Client: The target is a DUF1878 family protein from Bacillaceae.

Target sequence: MTMNERLLEILFREVVASLAPEKRKVYEFIVNLEDELASKSQTPEEFLGLLKNHSPHQKAANEFNLTFGKTLMLMHEIEDEITTKLELRSSKIKWIDCTEHIKINQEYNKIYLLLS

Starting nanobody, numbered sequentially rather than by an antibody scheme: QVQLQESGGGLVQPGGSLRLSCAASGFVSIRYMDNWVRQAPEKGLEWVSAISDNGKIIYYKDSVKGRFTVSRDNAKNTLYLQMNSLKPEDAAQYYCAKSKFSSFPKLDYRGQGTQVTVSS

This is the structural model for those sequences.
């Protein structure tokens, strides 16, 4: 795993932790079940079969007292929120990396003046 | 939004090797399975290989196991397919595709493809 991949993993964990608690609970429930089913599968056909038989979104709907349709919509909303936050934080890190390249006998306070 | 661009196809002899690449542009993708699929003339799409976004879950079609290797470089947002011991039946247009776990097995995004030709 490269350094950039490790950084993305850390940012991902932070973004998930920043979700509203009710959204985080739904997200983690579904993701944990999806990952478990995928880890038990050796082919896409097996994975699809396990998804159909165990239906993580239907189980989440039952667990959180939602309809199946609302659960799908909520999961899409949560995934979009995570993606947006990751893109924002990744952009901020790019900015910091660029200022590191011009750091020669200069203080960090001058770095943010390169925003434009 | 997400755009996928395959490269690395070409003409090889039986037993030869090719390495396909798929560069993804756009925002960071989460909870996606990355796929290689292929289509020979007058045939449907055939699934070949898949790898999860964290690289820990990898699947292969039985006919390519031991010959093909899928991998990802998440820092470059690039998917690879190393194809060794190529056979005439491997000749096809190869596409990379992304499937959200929530909509699996639907291919949510697909590239334009790259042609692999194996001459006998």
């Amino acid at each position: 795993m490269t350094m950039n991949e490790r950084l993305l993993e850390i940012l991902f964990r932070e973004v998930v932790a920043s979700l509203a608690p009710e959204k985080r609970k739904v997200y983690e429930f579904i993701v944990n079940l999806e990952d478990e089913l995928a880890s038990k599968s050796q082919t896409p056909e097996e994975f699809l079969g396990l998804l159909k038989n165990h239906s993580p979104h239907q189980k989440a709907a039952n667990e959180f007292n939602l309809t199946f349709g609302k659960t799908l919509m909520l999961m899409h909303e949560i995934e979009d929120e995570i993606t947006t936050k990751l893109e924002l934080r990744s952009s901020k890190i790019k900015w910091i990396d660029c200022t590191e390249h011009i750091k020669i006998n200069q203080e960090y306070n001058k770095i943010y003046l390169l925003l434009s | 939004q997400v755009q996928l661009q395959e490269s690395g196809g070409g003409l090889v002899q039986p037993g030869g090797s090719l390495r396909l690449s798929c560069a993804a542009s756009g925002f960071v993708s989460i909870r996606y399975m990355d796929n290689w699929v292929r289509q020979a003339p007058e045939k449907g799409l055939e699934w070949v290989s898949a790898i999860s976004d964290n690289g820990k879950i990898i699947y292969y079609k039985d006919s390519v196991k031991g010959r093909f290797t899928v991998s990802r470089d998440n820092a470059k947002n690039t998917l690879y397919l190393q194809m060794n011991s190529l056979k005439p039946e491997d000749a096809a247009q190869y596409y990379c595709a992304k499937s959200k776990f929530s909509s699996f097995p639907k291919l949510d995004y697909r590239g334009q493809g790259t042609q692999v030709t194996v001459s006998s």

Consultant: Every structure and every judgment of binding here is computed, and none comes from an experiment.

Client: What does Phe104→Pro do in the binder's CDR3?

Consultant: The design is predicted to bind much more tightly. Phe104 lies against target Pro44 and Phe47, whereas proline rests on Leu48. Binder Ile57 also gains target Ser39, and binder Phe101 gains Ala38. Binder Met33 and Pro105 lose their contacts with Phe47 and Leu48, and binder Asp73 is no longer close to the like-charged target Glu5. A compact ring that restricts the backbone may seat the loop better on this hydrophobic helix face. This design becomes the parent for further mutations.

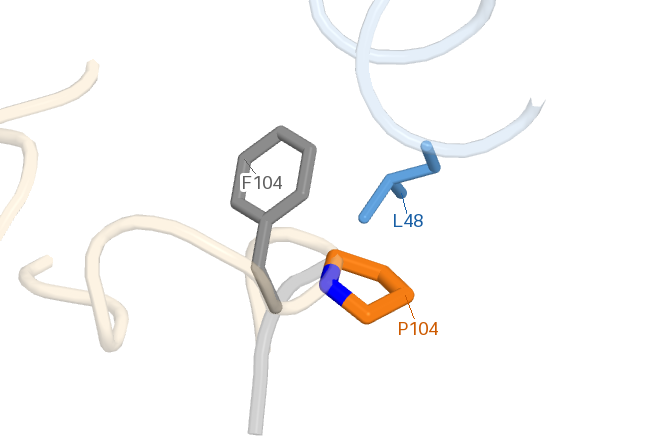
Phe104→Pro beside target Leu48, with the old binder laid onto the new pose, the old side chain gray, the new one orange and the target blue. Here and below, any dashes link polar atoms that lie close in one sampled model; the description keeps to bonds found in a majority of the models.

Client: How about Ile30→Lys/Phe101→Trp/Ser102→Phe?

Consultant: That is a far poorer predicted binder. In the parent, CDR1's Ile30 meets target Phe12 and Ile82. In CDR3, Phe101 meets target Glu34, Ala38 and Phe47, and Ser102 also touches Phe47. The mutant cannot be placed reliably, so its contacts are unknown. A charge on a nonpolar patch or crowding from larger rings could be responsible.

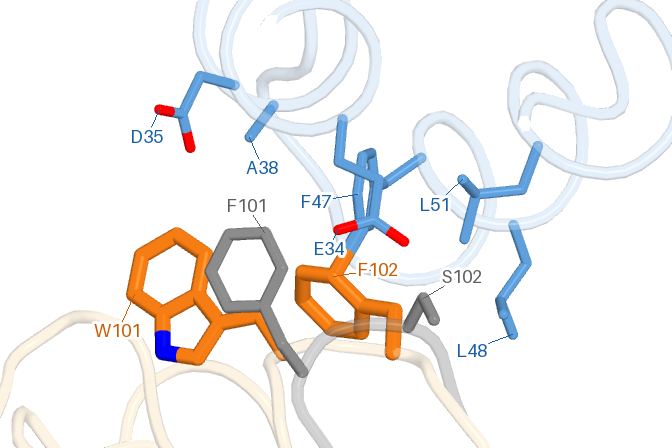
Phe101→Trp/Ser102→Phe, with target residues including Glu34, Ala38 and Phe47.

Client: And Ile30→Val/Ile57→Tyr/Phe101→Ile?

Consultant: By the score, it is far inferior to the parent. Val30 keeps target Phe12 and Ile82. In CDR2, Tyr57 keeps target Ala38 and Ser39 and adds hydrogen bonds to Asp35, while binder Val28 reaches Glu87. Ile101, however, only grazes target Glu34 and Phe47. The lost packing at 101 may outweigh the additions, although this design does not isolate it.

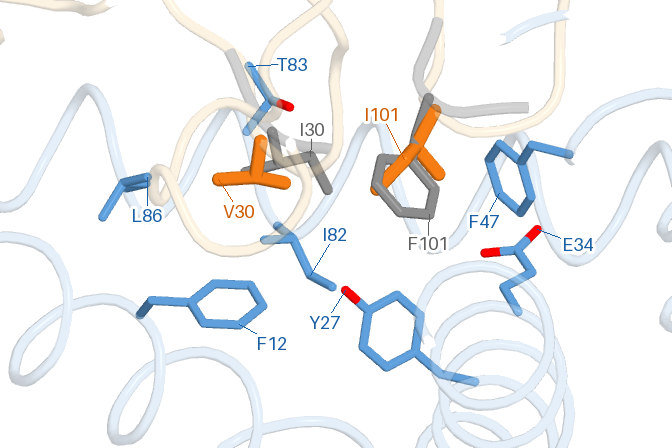
Ile30→Val/Phe101→Ile, with target residues including Phe12, Glu34, Phe47 and Ile82.

Client: What happens with Phe27→Asn/Ile57→Gln/Lys100→Ser?

Consultant: It is predicted to bind much more weakly. The parent's Phe27, in CDR1, lies on target Thr83 and Glu87, its Ile57 covers Ala38 and Ser39, and its Lys100, in CDR3, brushes His76 and Glu79. Trading hydrophobic side chains for amides plausibly costs packing, but there is no trustworthy model of the new complex to check.

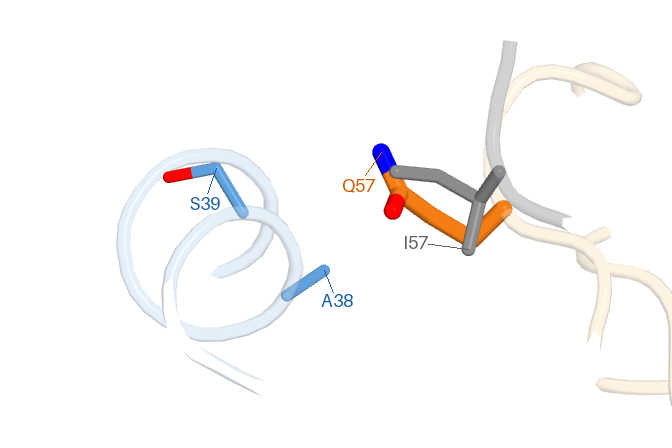
Ile57→Gln beside target Ala38 and Ser39.

Client: What about Ile57→Asn alone?

Consultant: This gives a much poorer predicted binder, and its position on the target is uncertain. Asparagine is more polar than isoleucine and may be unable to replace its packing on target Ala38 and Ser39 in this parent.

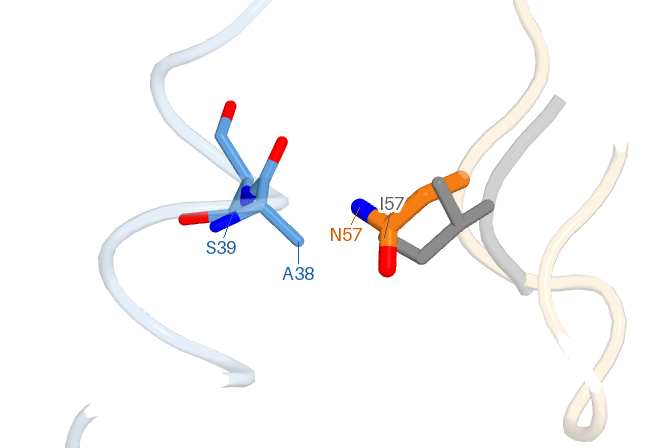
Ile57→Asn beside target Ala38 and Ser39.

Client: How does Ser29→Tyr fare in CDR1?

Consultant: Predicted binding is about the same, so the parent stays. Serine skims target Thr83, and tyrosine only skims Leu8. The larger ring apparently finds little surface to bury.

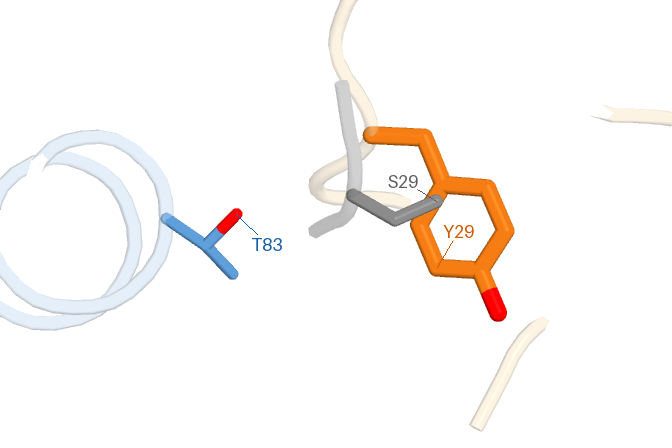
Ser29→Tyr with target Thr83.

Client: And Val28→Thr/Phe101→Ile?

Consultant: The pair is far inferior by the score. Binder position 28, in CDR1, loses its faint contact with target Thr83. Ile101 again hardly reaches target Glu34 and Phe47, and binder Ile57 loses Ser39. Since Val28 makes so little contact, the likelier cause is at 101, where a short, β-branched side chain may lack phenylalanine's reach. A cost from threonine cannot be excluded.

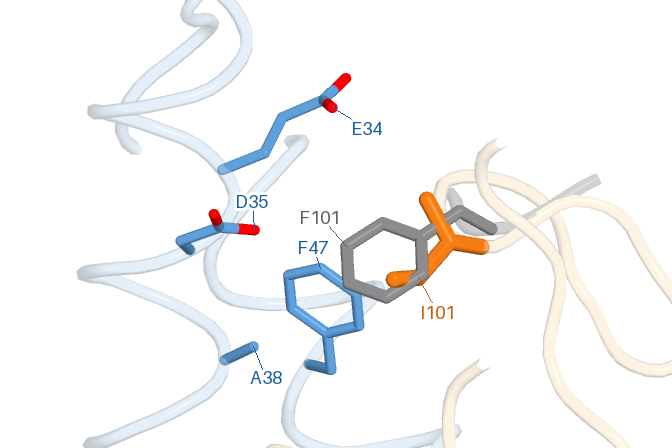
Phe101→Ile with target Glu34, Asp35, Ala38 and Phe47.

Client: What comes of Ile30→Ala/Pro104→Ile?

Consultant: The design is predicted to bind far more weakly, and no dependable bound arrangement emerges. Alanine offers less surface to target Phe12 and Ile82, while isoleucine removes the backbone constraint of the proline that sits on Leu48. Either could matter.

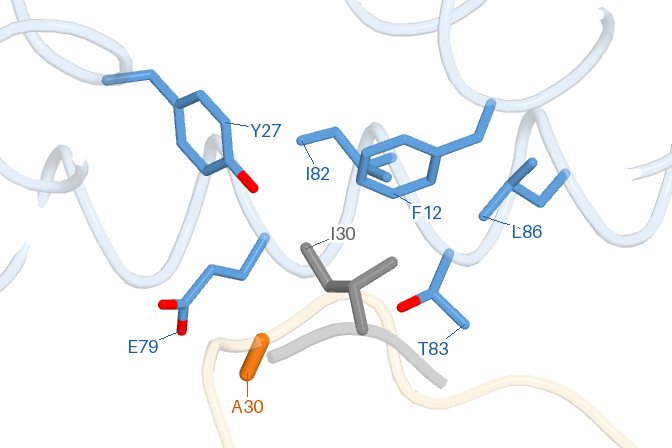
Ile30→Ala, with target residues including Phe12, Ile82 and Leu86.

Client: What does Val28→Ile do?

Consultant: It is roughly level with the parent by the score and is not kept. Valine makes only glancing contact with target Thr83, and isoleucine finds no consistent partner, which suggests a peripheral position.

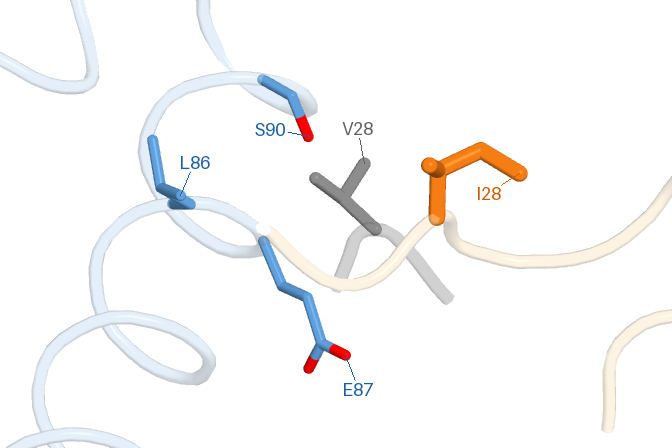
Val28→Ile with target Leu86, Glu87 and Ser90.

Client: How about Ile57→Asn/Phe101→Ile/Pro104→Phe?

Consultant: A much poorer predicted binder results. These mutations replace the parent's contacts with target Glu34, Ala38, Ser39, Phe47 and Leu48, and the model is too uncertain to say what takes their place. The loss agrees with the earlier single comparisons, which favor Ile57 over asparagine and Pro104 over phenylalanine.

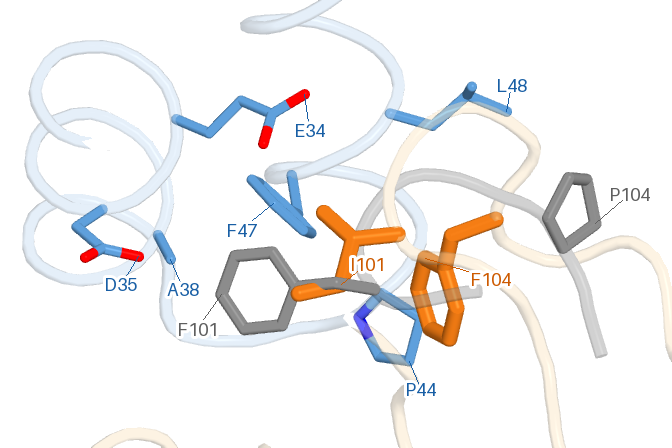
Phe101→Ile/Pro104→Phe, with target residues including Glu34, Pro44, Phe47 and Leu48.

Client: And Ile30→Pro/Pro105→Gly?

Consultant: This design is predicted to bind much more tightly and becomes the parent. Pro30 keeps target Phe12 and exchanges Ile82 for Leu86. Gly105 lightly touches target Pro44, where Pro105 has no stable contact. Elsewhere, binder Phe27 gains Leu86, binder Ser29 settles on Thr83, and binder Met33 regains Phe47. Proline may shape CDR1 while glycine lets CDR3 relax against the target, but their contributions cannot be separated.

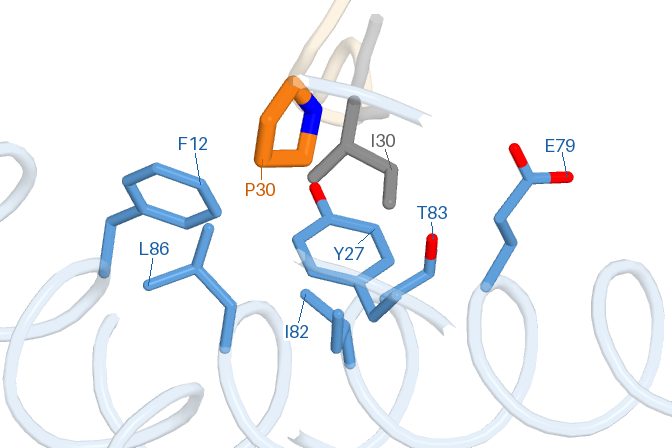
Ile30→Pro, with target residues including Phe12, Ile82 and Leu86.

Client: On that parent, what does Ile57→Asn/Pro104→Phe do?

Consultant: It is inferior by the score. Asn57 keeps target Ala38 but loses Ser39. In this parent Pro104 spans target Pro44, Phe47, Leu48 and Leu51, and phenylalanine misses Leu51. Binder Trp47 loses Thr43, and binder Phe101 loses Ala38. There are gains too: binder Ser29 hydrogen-bonds to Thr83, binder Tyr59 meets Phe47, and binder Lys100 forms a salt bridge with Glu79. They apparently fall short of repaying the lost packing.

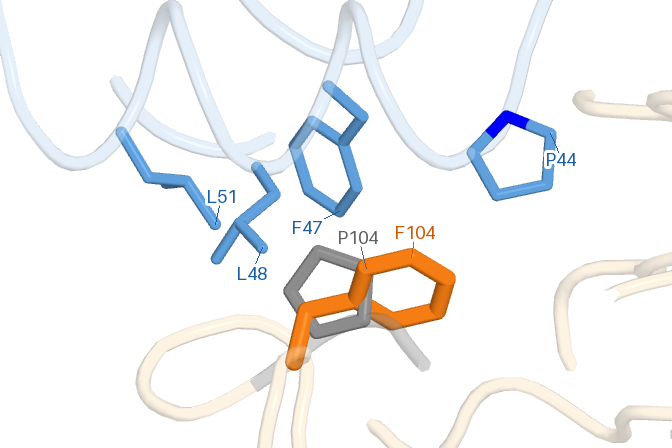
Pro104→Phe with target Pro44, Phe47, Leu48 and Leu51.

Client: And Ile57→Asn by itself on the same parent?

Consultant: It is predicted to bind much more weakly. Asn57 touches target Ala38 but not Ser39, and its amide has no hydrogen bond to the target to offset leaving water. The drop is larger than for the preceding pair, so Phe104 seems to soften the loss in that setting.

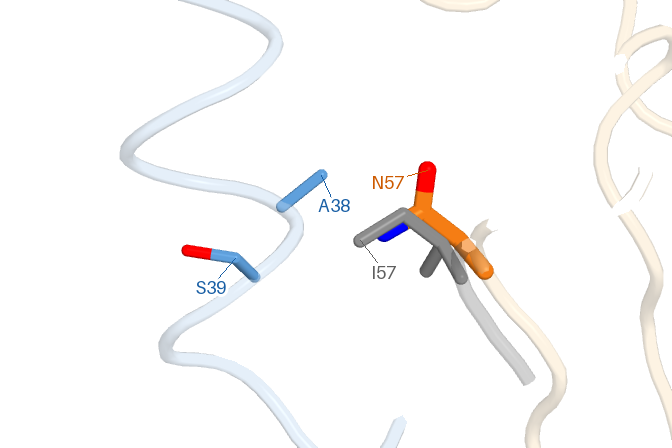
Ile57→Asn next to target Ala38 and Ser39.

Client: What about Pro104→Trp?

Consultant: That makes a far poorer predicted binder. Tryptophan retains target Pro44 and Phe47 but gives up Leu48 and Leu51. Binder Phe27, Met33 and Ile57 also lose Thr83, Phe47 and Ser39, respectively. Such scattered losses suggest that the bulky ring shifts the whole binder.

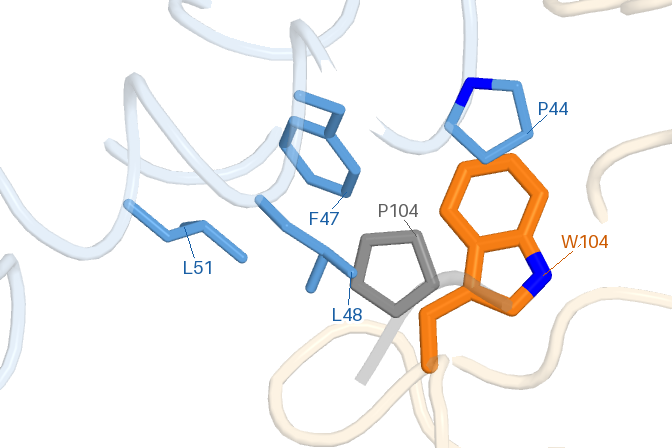
Pro104→Trp with target Pro44, Phe47, Leu48 and Leu51.

Client: How does Pro30→Ile/Ile57→Asn/Phe101→Met fare?

Consultant: It is superior by the score and becomes the parent. Ile30 lies on target Glu79 and Ile82 instead of Phe12 and Leu86. Asn57 now holds both Ala38 and Ser39 and hydrogen-bonds to the Ser39 backbone. Met101 keeps target Phe47 but releases Glu34 and Ala38. Binder Ala75 gains Glu5, while binder Phe27 and Ser29 lose Leu86 and Thr83. Flexible methionine or the altered CDR1 may let asparagine reach a partner for its amide, but no single mutation can take the credit.

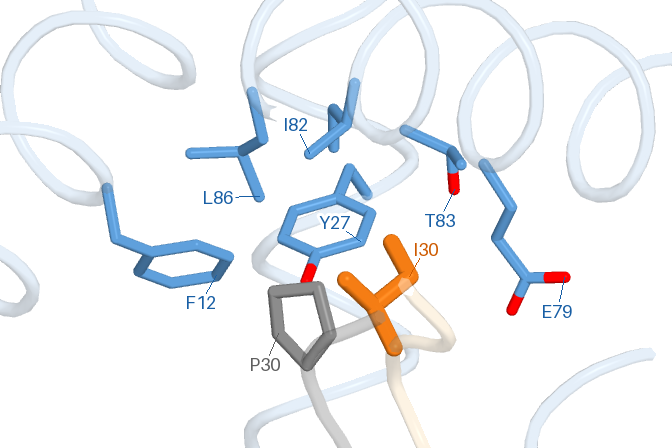
Pro30→Ile, with target residues including Phe12, Glu79, Ile82 and Leu86.

Client: And Val28→Thr/Ile30→Val/Pro104→Phe?

Consultant: This combination is predicted to bind much more weakly. Thr28 remains marginal near target Thr83. Val30 keeps Glu79 but loses Ile82, and Phe104 keeps Pro44 and Phe47 but loses Leu48 and Leu51. Binder Met33, Trp47 and Asn57 also come away from Phe47, Thr43 and Ser39, respectively. Reduced packing on both hydrophobic patches is a plausible cause.

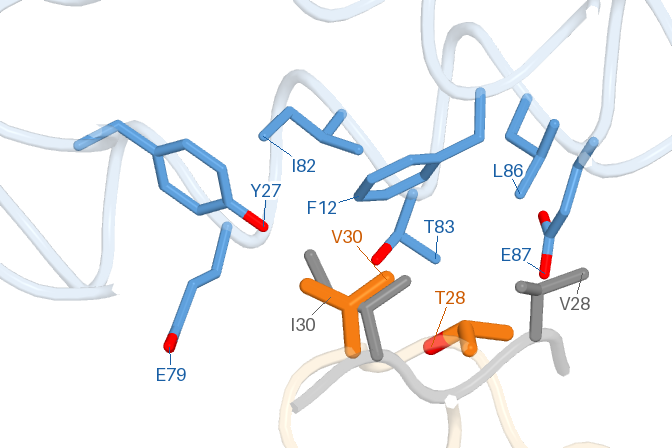
Val28→Thr/Ile30→Val, with target residues including Glu79, Ile82, Thr83 and Glu87.

Client: Which design ranks highest overall?

Consultant: The current parent, which differs from the start by Ile57→Asn/Phe101→Met/Phe104→Pro/Pro105→Gly. It is a far better predicted binder than the start, and its interface is modelled with confidence.

Its sequence: QVQLQESGGGLVQPGGSLRLSCAASGFVSIRYMDNWVRQAPEKGLEWVSAISDNGKNIYYKDSVKGRFTVSRDNAKNTLYLQMNSLKPEDAAQYYCAKSKMSSPGKLDYRGQGTQVTVSS

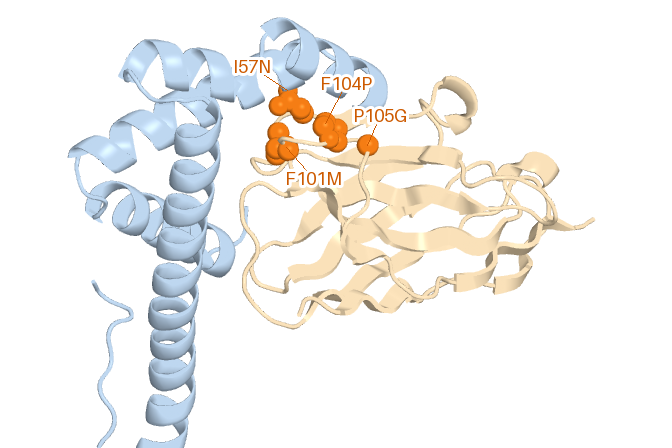
The whole final complex, with the target pale blue, the binder pale orange and side chains that differ from the start as orange spheres.

Client: What does this target want from a binder?

Consultant: The predictions favor close nonpolar packing on two patches. On target Pro44, Phe47, Leu48 and Leu51, they favor a compact proline at binder 104, followed in the best designs by glycine, with methionine or phenylalanine at 101 and Met33 reaching Phe47. Around target Phe12, Ile82 and Leu86, they favor isoleucine or proline at binder 30. At binder 57, isoleucine suits target Ala38 and Ser39, while asparagine appears in an improved design only where it hydrogen-bonds to the Ser39 backbone.

Polar contacts complete the best model. Binder Arg31 pairs with target Glu34 and Asp35, and binder Lys100 with Glu79. Binder Asn54 hydrogen-bonds to Asp35, and binder Tyr59 to the Ala38 backbone, while framework Trp47 covers target Thr43 and Pro44. No design isolates their value.

The predictions disfavor tryptophan at binder 104, usually phenylalanine there too, and Asn57 introduced alone. Isoleucine at 101 and lysine, alanine or valine at 30 occur only in much poorer predicted binders, though always alongside other mutations. Extra bulk at binder 28 or 29 brings no predicted gain.